Substitutions in a minibinder against a thioredoxin family protein

The target is a thioredoxin family protein from Pseudomonadota.

Target sequence: MPTNPLQLTVYLRRYCHLCHDLLAKLQPYQQQFGLQISEIDIDTDPLLEERYGTLIPVLTDANGEEICHYFLDEAVFTAYLAKIR

Starting binder sequence: SLEARLERLARSFGGDAENMVKDILAFLENRPSAKQRRDFLKYIKRNYGLSDRQVRRLRRLVDLMAQ

In silico complex, binder last:
Amino acid sequence: MPTNPLQLTVYLRRYCHLCHDLLAKLQPYQQQFGLQISEIDIDTDPLLEERYGTLIPVLTDANGEEICHYFLDEAVFTAYLAKIR
Amino acid sequence: SLEARLERLARSFGGDAENMVKDILAFLENRPSAKQRRDFLKYIKRNYGLSDRQVRRLRRLVDLMAQ
Repeated sequence: MPTNPLQLTVYLRRYCHLCHDLLAKLQPYQQQFGLQISEIDIDTDPLLEERYGTLIPVLTDANGEEICHYFLDEAVFTAYLAKIR
Repeated sequence: SLEARLERLARSFGGDAENMVKDILAFLENRPSAKQRRDFLKYIKRNYGLSDRQVRRLRRLVDLMAQ
């Protein structure tokens, strides 16, 4: 099954100021590149809370590999976007 | 104010003090636990190239601001 490189995931929590900020910074890229961003609330799964609980928000690629966490790293993110063309 | 102290401390480290202060203030709005602050300061140390001494000074102030 091919992985869709435009399918990204943000691991986050409700009432999370950094999470809101990262999603807001992603929005122009989402519109420009047609990204499909899944938001996953880590409090719904104790394994996710254990893995990501002190790192949220975490942005991952389609393979589940981290692109960045806490803040959108635009240099890293735009390099990722350039690779998936 | 504690924010003014953070700004002065960050400027004393050299480098990108403005972005470091912005990142720390945004993080503190999440009302982070002690565990979350320790992991975040590891990120700050790596991202801004701080020494162990600089991180210790920063942690003391960040912990005070979180109270």

All structures and binding effects here are computational predictions, not experimental measurements.

1. Tryptophan in place of the binder's Tyr43, in helix 3, comes out behind the starting design in the prediction. Neither design is placed reliably on the target, so contacts cannot explain the difference. The starting design remains the current lead.

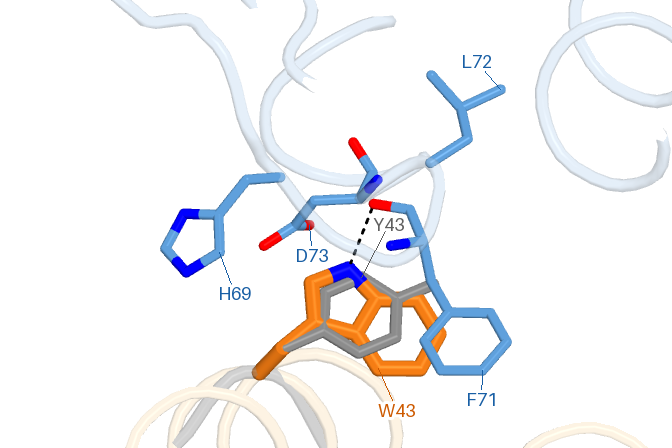
Tryptophan (orange) in place of binder Tyr43 (gray), superimposed, with target His69, Phe71, Leu72 and Asp73 in blue. Dashes in these pictures mark polar contacts in a single prediction; the discussion ignores those that don't recur across predictions.

2. Methionine in place of Asp39, also in binder helix 3, probably has a negative predicted effect. A charged side chain becomes hydrophobic, but the binding arrangement is still too uncertain to interpret. Asp39 stays.

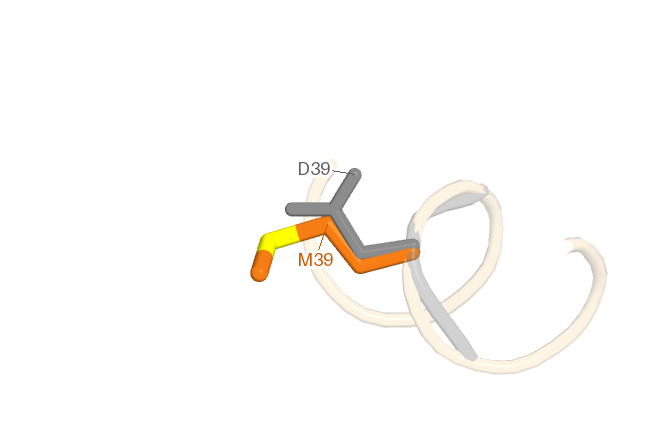
Methionine in place of binder Asp39, superimposed, with no target residue near enough to show.

3. This variant combines methionine in place of Lys22 in helix 2, glutamate in place of Arg31 in a loop, and alanine in place of Tyr43. It comes out ahead in the prediction and becomes the current lead. A defined complex emerges: binder Met22 rests against target His17, and Ala43 against target Tyr70 and Phe71, while Glu31 has no consistent partner. The small alanine may let helix 3 approach those rings, although no substitution can be credited alone.

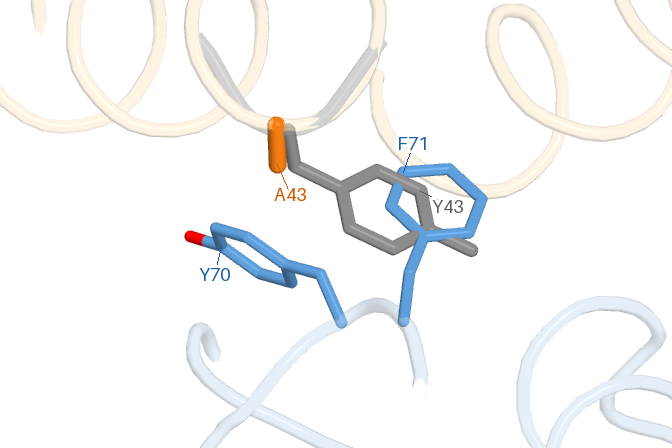
Alanine in place of binder Tyr43, superimposed, with target Tyr70 and Phe71.

4. With lysine in place of Asp23 in helix 2, the predicted effect is strongly negative. The aspartate hydrogen-bonds to target His17 and lies against target Leu18 and Phe71, near the like-charged Asp21. A positive charge might seem complementary, yet the variant has no dependable placement. Lysine may be too long for this space.

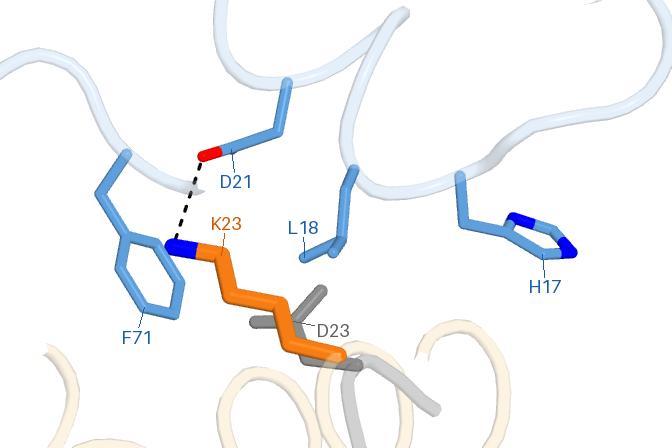
Lysine in place of binder Asp23, with target His17, Leu18, Asp21 and Phe71.

5. Aspartate in place of Asp47's amide counterpart, the binder's Asn47 in helix 3, comes out behind in the prediction. The asparagine hydrogen-bonds to target Lys25 and touches target Phe71; with aspartate, the complex becomes uncertain. Such a short side chain may hold its charge too near the aromatic ring.

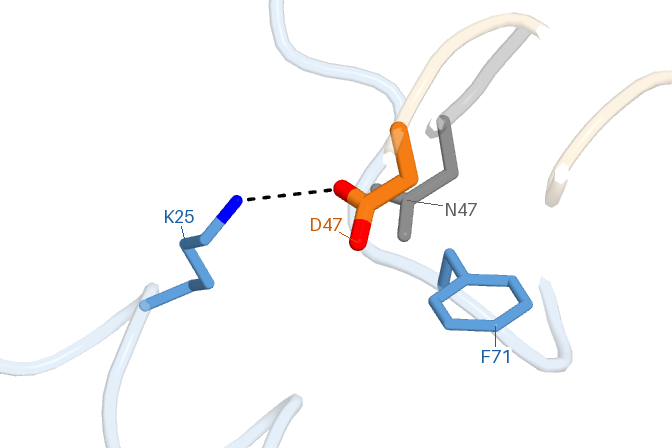
Aspartate in place of binder Asn47, with target Lys25 and Phe71.

6. Histidine in place of Asp23, lysine in place of Arg46 in helix 3, and glutamate in place of Asn47 together have a negative predicted effect. His23 hydrogen-bonds to target Asp21, Glu47 forms a salt bridge with target Lys25, and binder Asn30 gains a hydrogen bond to target Arg13. However, Lys46 keeps arginine's salt bridge to target Asp73 without its packing, and binder Asp39 and Phe40 lose their respective contacts with target His69 and Leu18. These losses may outweigh the new polar pairs.

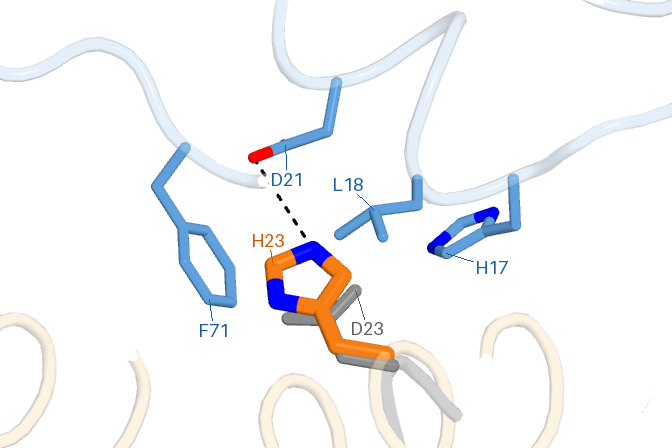
Histidine in place of binder Asp23, with target His17, Leu18, Asp21 and Phe71.

7. Glutamine in place of Ala43 falls far behind the current lead in the prediction. Alanine's methyl group fits against target Tyr70 and Phe71, whereas glutamine leaves the binder without a settled position. A longer, polar side chain probably suits this aromatic patch poorly.

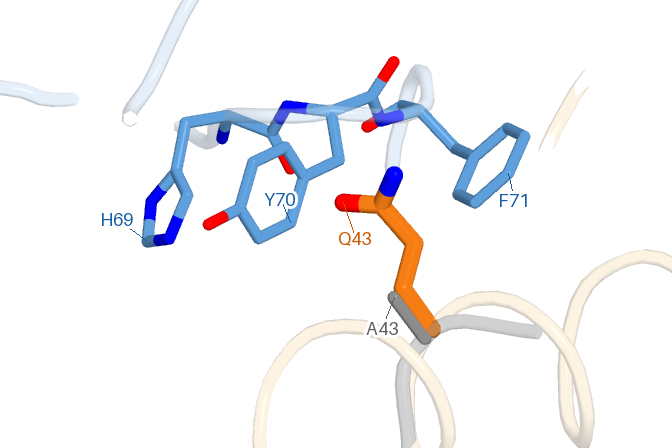
Glutamine in place of binder Ala43, superimposed, with target His69, Tyr70 and Phe71.

8. For glutamate in place of Asp39, the predicted effect is positive, and the substitution is carried forward. The hydrogen bond to target His69 gives way to a glancing contact. Elsewhere, binder Asn30 gains a hydrogen bond to target Arg13, while Asp23 loses its bond to target His17 and Arg46 its packing against target Asp73. These mixed changes do not clearly explain the gain.

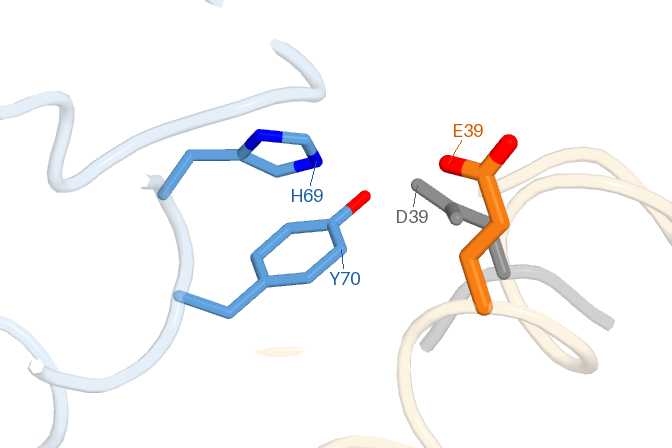
Glutamate in place of binder Asp39, with target His69 and Tyr70.

9. A variant with glutamine in place of Met22, tryptophan in place of Ala43 and valine in place of Leu61 in helix 4 comes out behind in the prediction. Gln22 gives up the packing against target His17, and position 61 has no lasting target contact either way. Trp43 spreads over target His69, Tyr70 and Phe71, and the binder shifts. Its Glu29 and Asn30 now reach target His17, and its Lys35 reaches target Thr54. Meanwhile, Asn19 loses its hydrogen bonds to target His17 and Asp21, and Asp23 leaves target Leu18. Tryptophan's bulk could drive the shift, but its effect is not isolated.

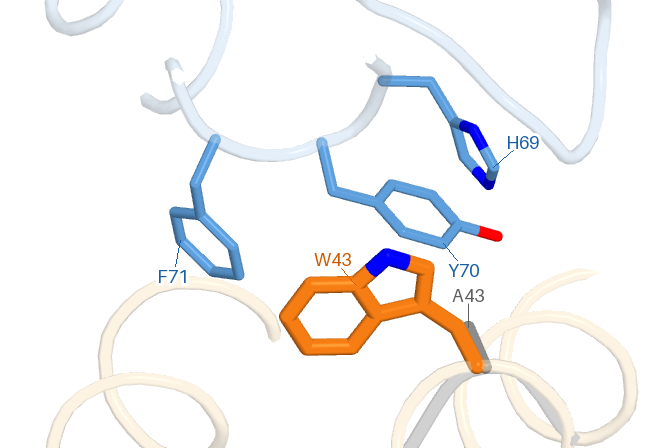
Tryptophan in place of binder Ala43, superimposed, with target His69, Tyr70 and Phe71.

10. Serine in place of Asn19 in helix 2, tyrosine in place of Met22 and glutamine in place of Asn47 have a strongly negative predicted effect. In the current lead, Asn19 hydrogen-bonds to target His17 and Asp21, Met22 leans on that histidine, and Asn47 meets target Lys25 and Phe71. Changing them together yields no reliable complex, and their contributions cannot be separated.

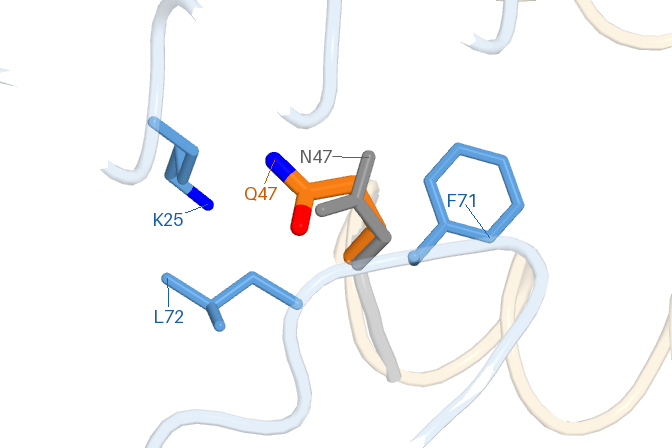
Glutamine in place of binder Asn47, superimposed, with target Lys25, Phe71 and Leu72.

11. Valine in place of Ile24, in helix 2, comes out ahead in the prediction and joins the current lead. Neither residue consistently touches the target, but binder Arg46 regains its packing against target Asp73. The smaller side chain may act indirectly, adjusting how the binder's helices sit together.

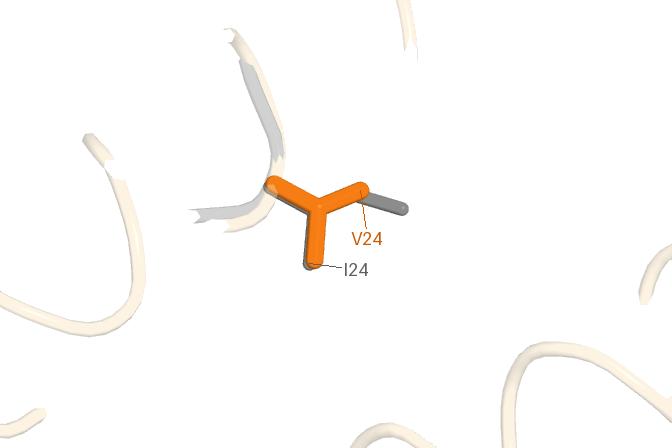
Valine in place of binder Ile24, with no target residue near enough to show.

12. The next variant has glutamate in place of Arg5 in helix 1, with aspartate in place of Glu18 and alanine in place of Glu29 in helix 2. The predicted effect is positive, and all three are kept. None of these positions engages the target steadily before or after, so contacts leave the gain unexplained.

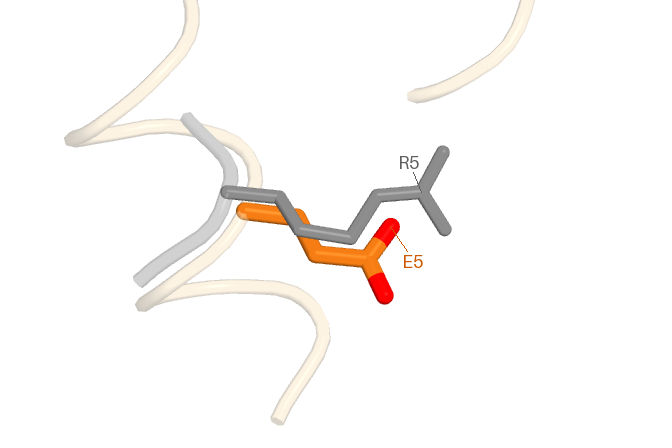
Glutamate in place of binder Arg5, with no target residue near enough to show.

13. Glutamate in place of Asn19 puts the variant behind in the prediction. Asparagine lies against target His17 and hydrogen-bonds to both it and target Asp21. Glutamate keeps only the bond to His17 and brings a negative charge near Asp21, probably trading a hydrogen bond for repulsion.

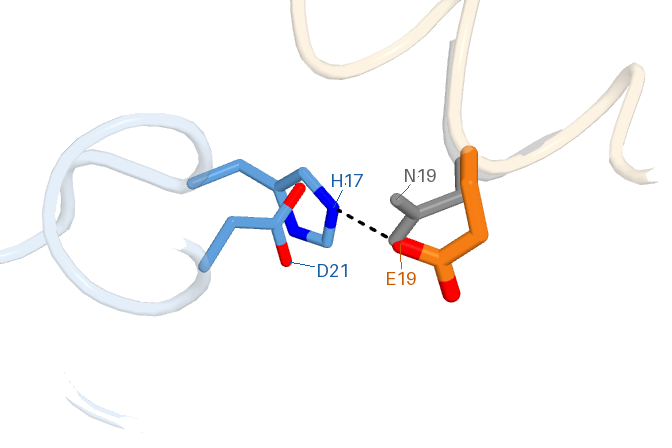
Glutamate in place of binder Asn19, with target His17 and Asp21.

14. With glutamate in place of Asn47, the prediction is about level, and the current lead keeps asparagine. The hydrogen bond to target Lys25 becomes a salt bridge, and contact with target Phe71 persists. Glutamate's extra reach may explain why it is tolerated where aspartate is not, while the cost of shedding water may offset the charge pairing.

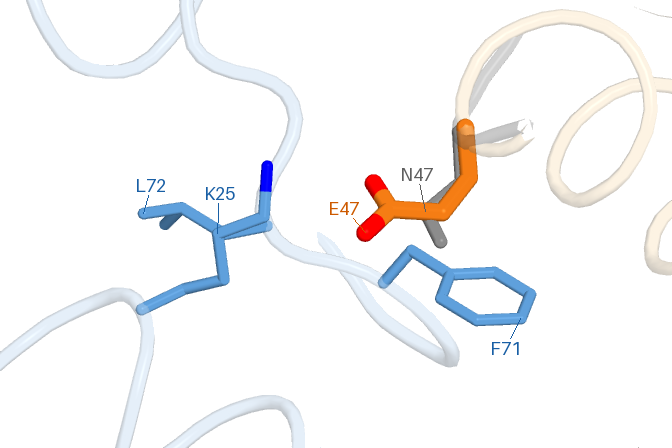
Glutamate in place of binder Asn47, with target Lys25, Phe71 and Leu72.

15. Aspartate in place of Asn30, in helix 2, comes out far behind in the prediction. The hydrogen bond to target Arg13 becomes a salt bridge, but packing against target Ile56 disappears. A neutral amide can probably sit beside that hydrophobic residue more comfortably than a carboxylate can.

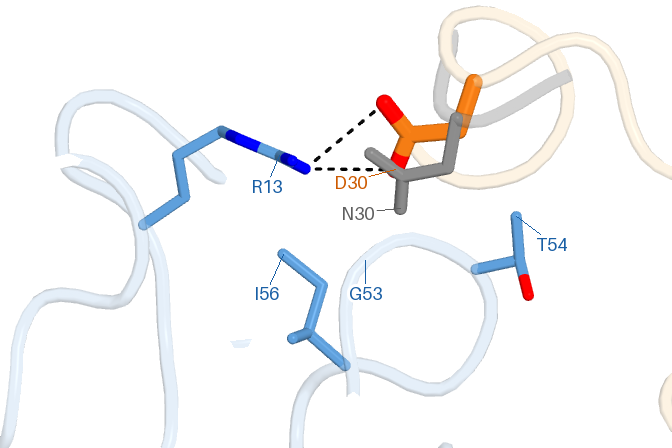
Aspartate in place of binder Asn30, with target Arg13, Gly53, Thr54 and Ile56.

16. The predicted effect of proline in place of Asp23 is strongly negative. Aspartate sits against target Leu18 and Phe71, whereas the variant cannot be positioned reliably. Proline lacks a backbone amide hydrogen and likely distorts helix 2 where it meets the target.

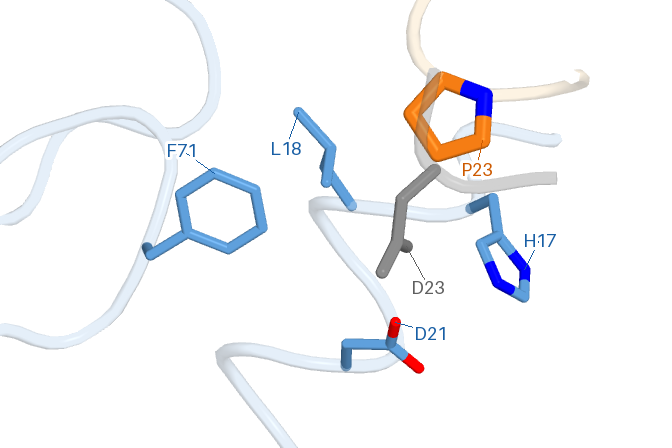
Proline in place of binder Asp23, with target His17, Leu18, Asp21 and Phe71.

17. Lysine in place of Phe40, in helix 3, lands far behind in the prediction. Phenylalanine nestles among target Leu18, Tyr70 and Phe71, and with lysine no well-defined complex remains. Losing the ring and introducing a charge into this hydrophobic cluster are probably both costly.

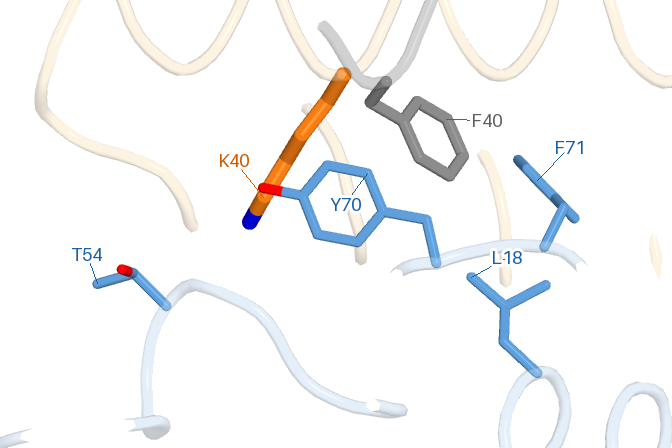
Lysine in place of binder Phe40, with target Leu18, Thr54, Tyr70 and Phe71.

The best design overall is variant 12, which comes out far ahead of the start in the prediction and has a confidently modelled interface. It carries Glu5, Asp18, Met22, Val24, Ala29, Glu31, Glu39 and Ala43.

Final binder sequence: SLEAELERLARSFGGDADNMVMDVLAFLANEPSAKQRREFLKAIKRNYGLSDRQVRRLRRLVDLMAQ

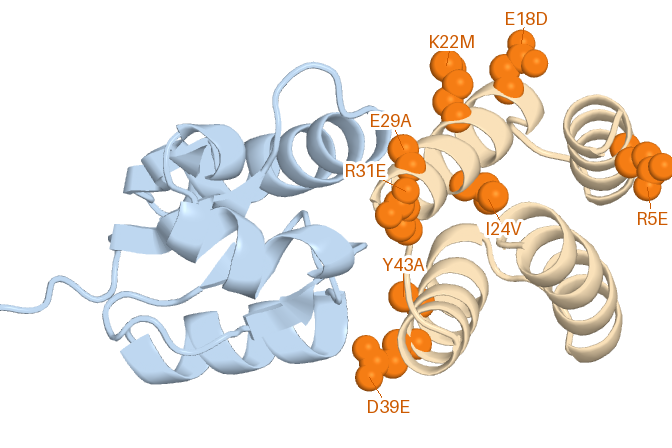
The final complex, with the target pale blue, the binder pale orange and side chains that differ from the start as orange spheres.

The predictions favor a binder whose helices 2 and 3 cover target Leu18, Tyr70 and Phe71, with an aromatic ring at binder position 40 and a small side chain at 43. Binder Ala26, Phe27, Ile44 and Tyr48 extend this packing, though none is varied here, and the hydrophobic Met22 rests on target His17.

Around that patch, they favor neutral amides at binder position 19, facing target His17 and Asp21, and at 30, facing target Arg13 and Ile56. Position 47 accepts asparagine or glutamate opposite target Lys25. Glutamate is preferred to aspartate at 39, where it hydrogen-bonds to target His69 in the final model. Binder Gln36 and Arg46 add polar links to target Thr54 and Asp73, and aspartate remains the choice at 23 despite the neighboring negative charge.

The predictions disfavor lysine at binder positions 23 and 40, proline at 23, glutamine and probably bulky rings at 43, glutamate at 19, and aspartate at 30 or 47. On this target, they suggest that a new charge pair is a poor trade for existing packing.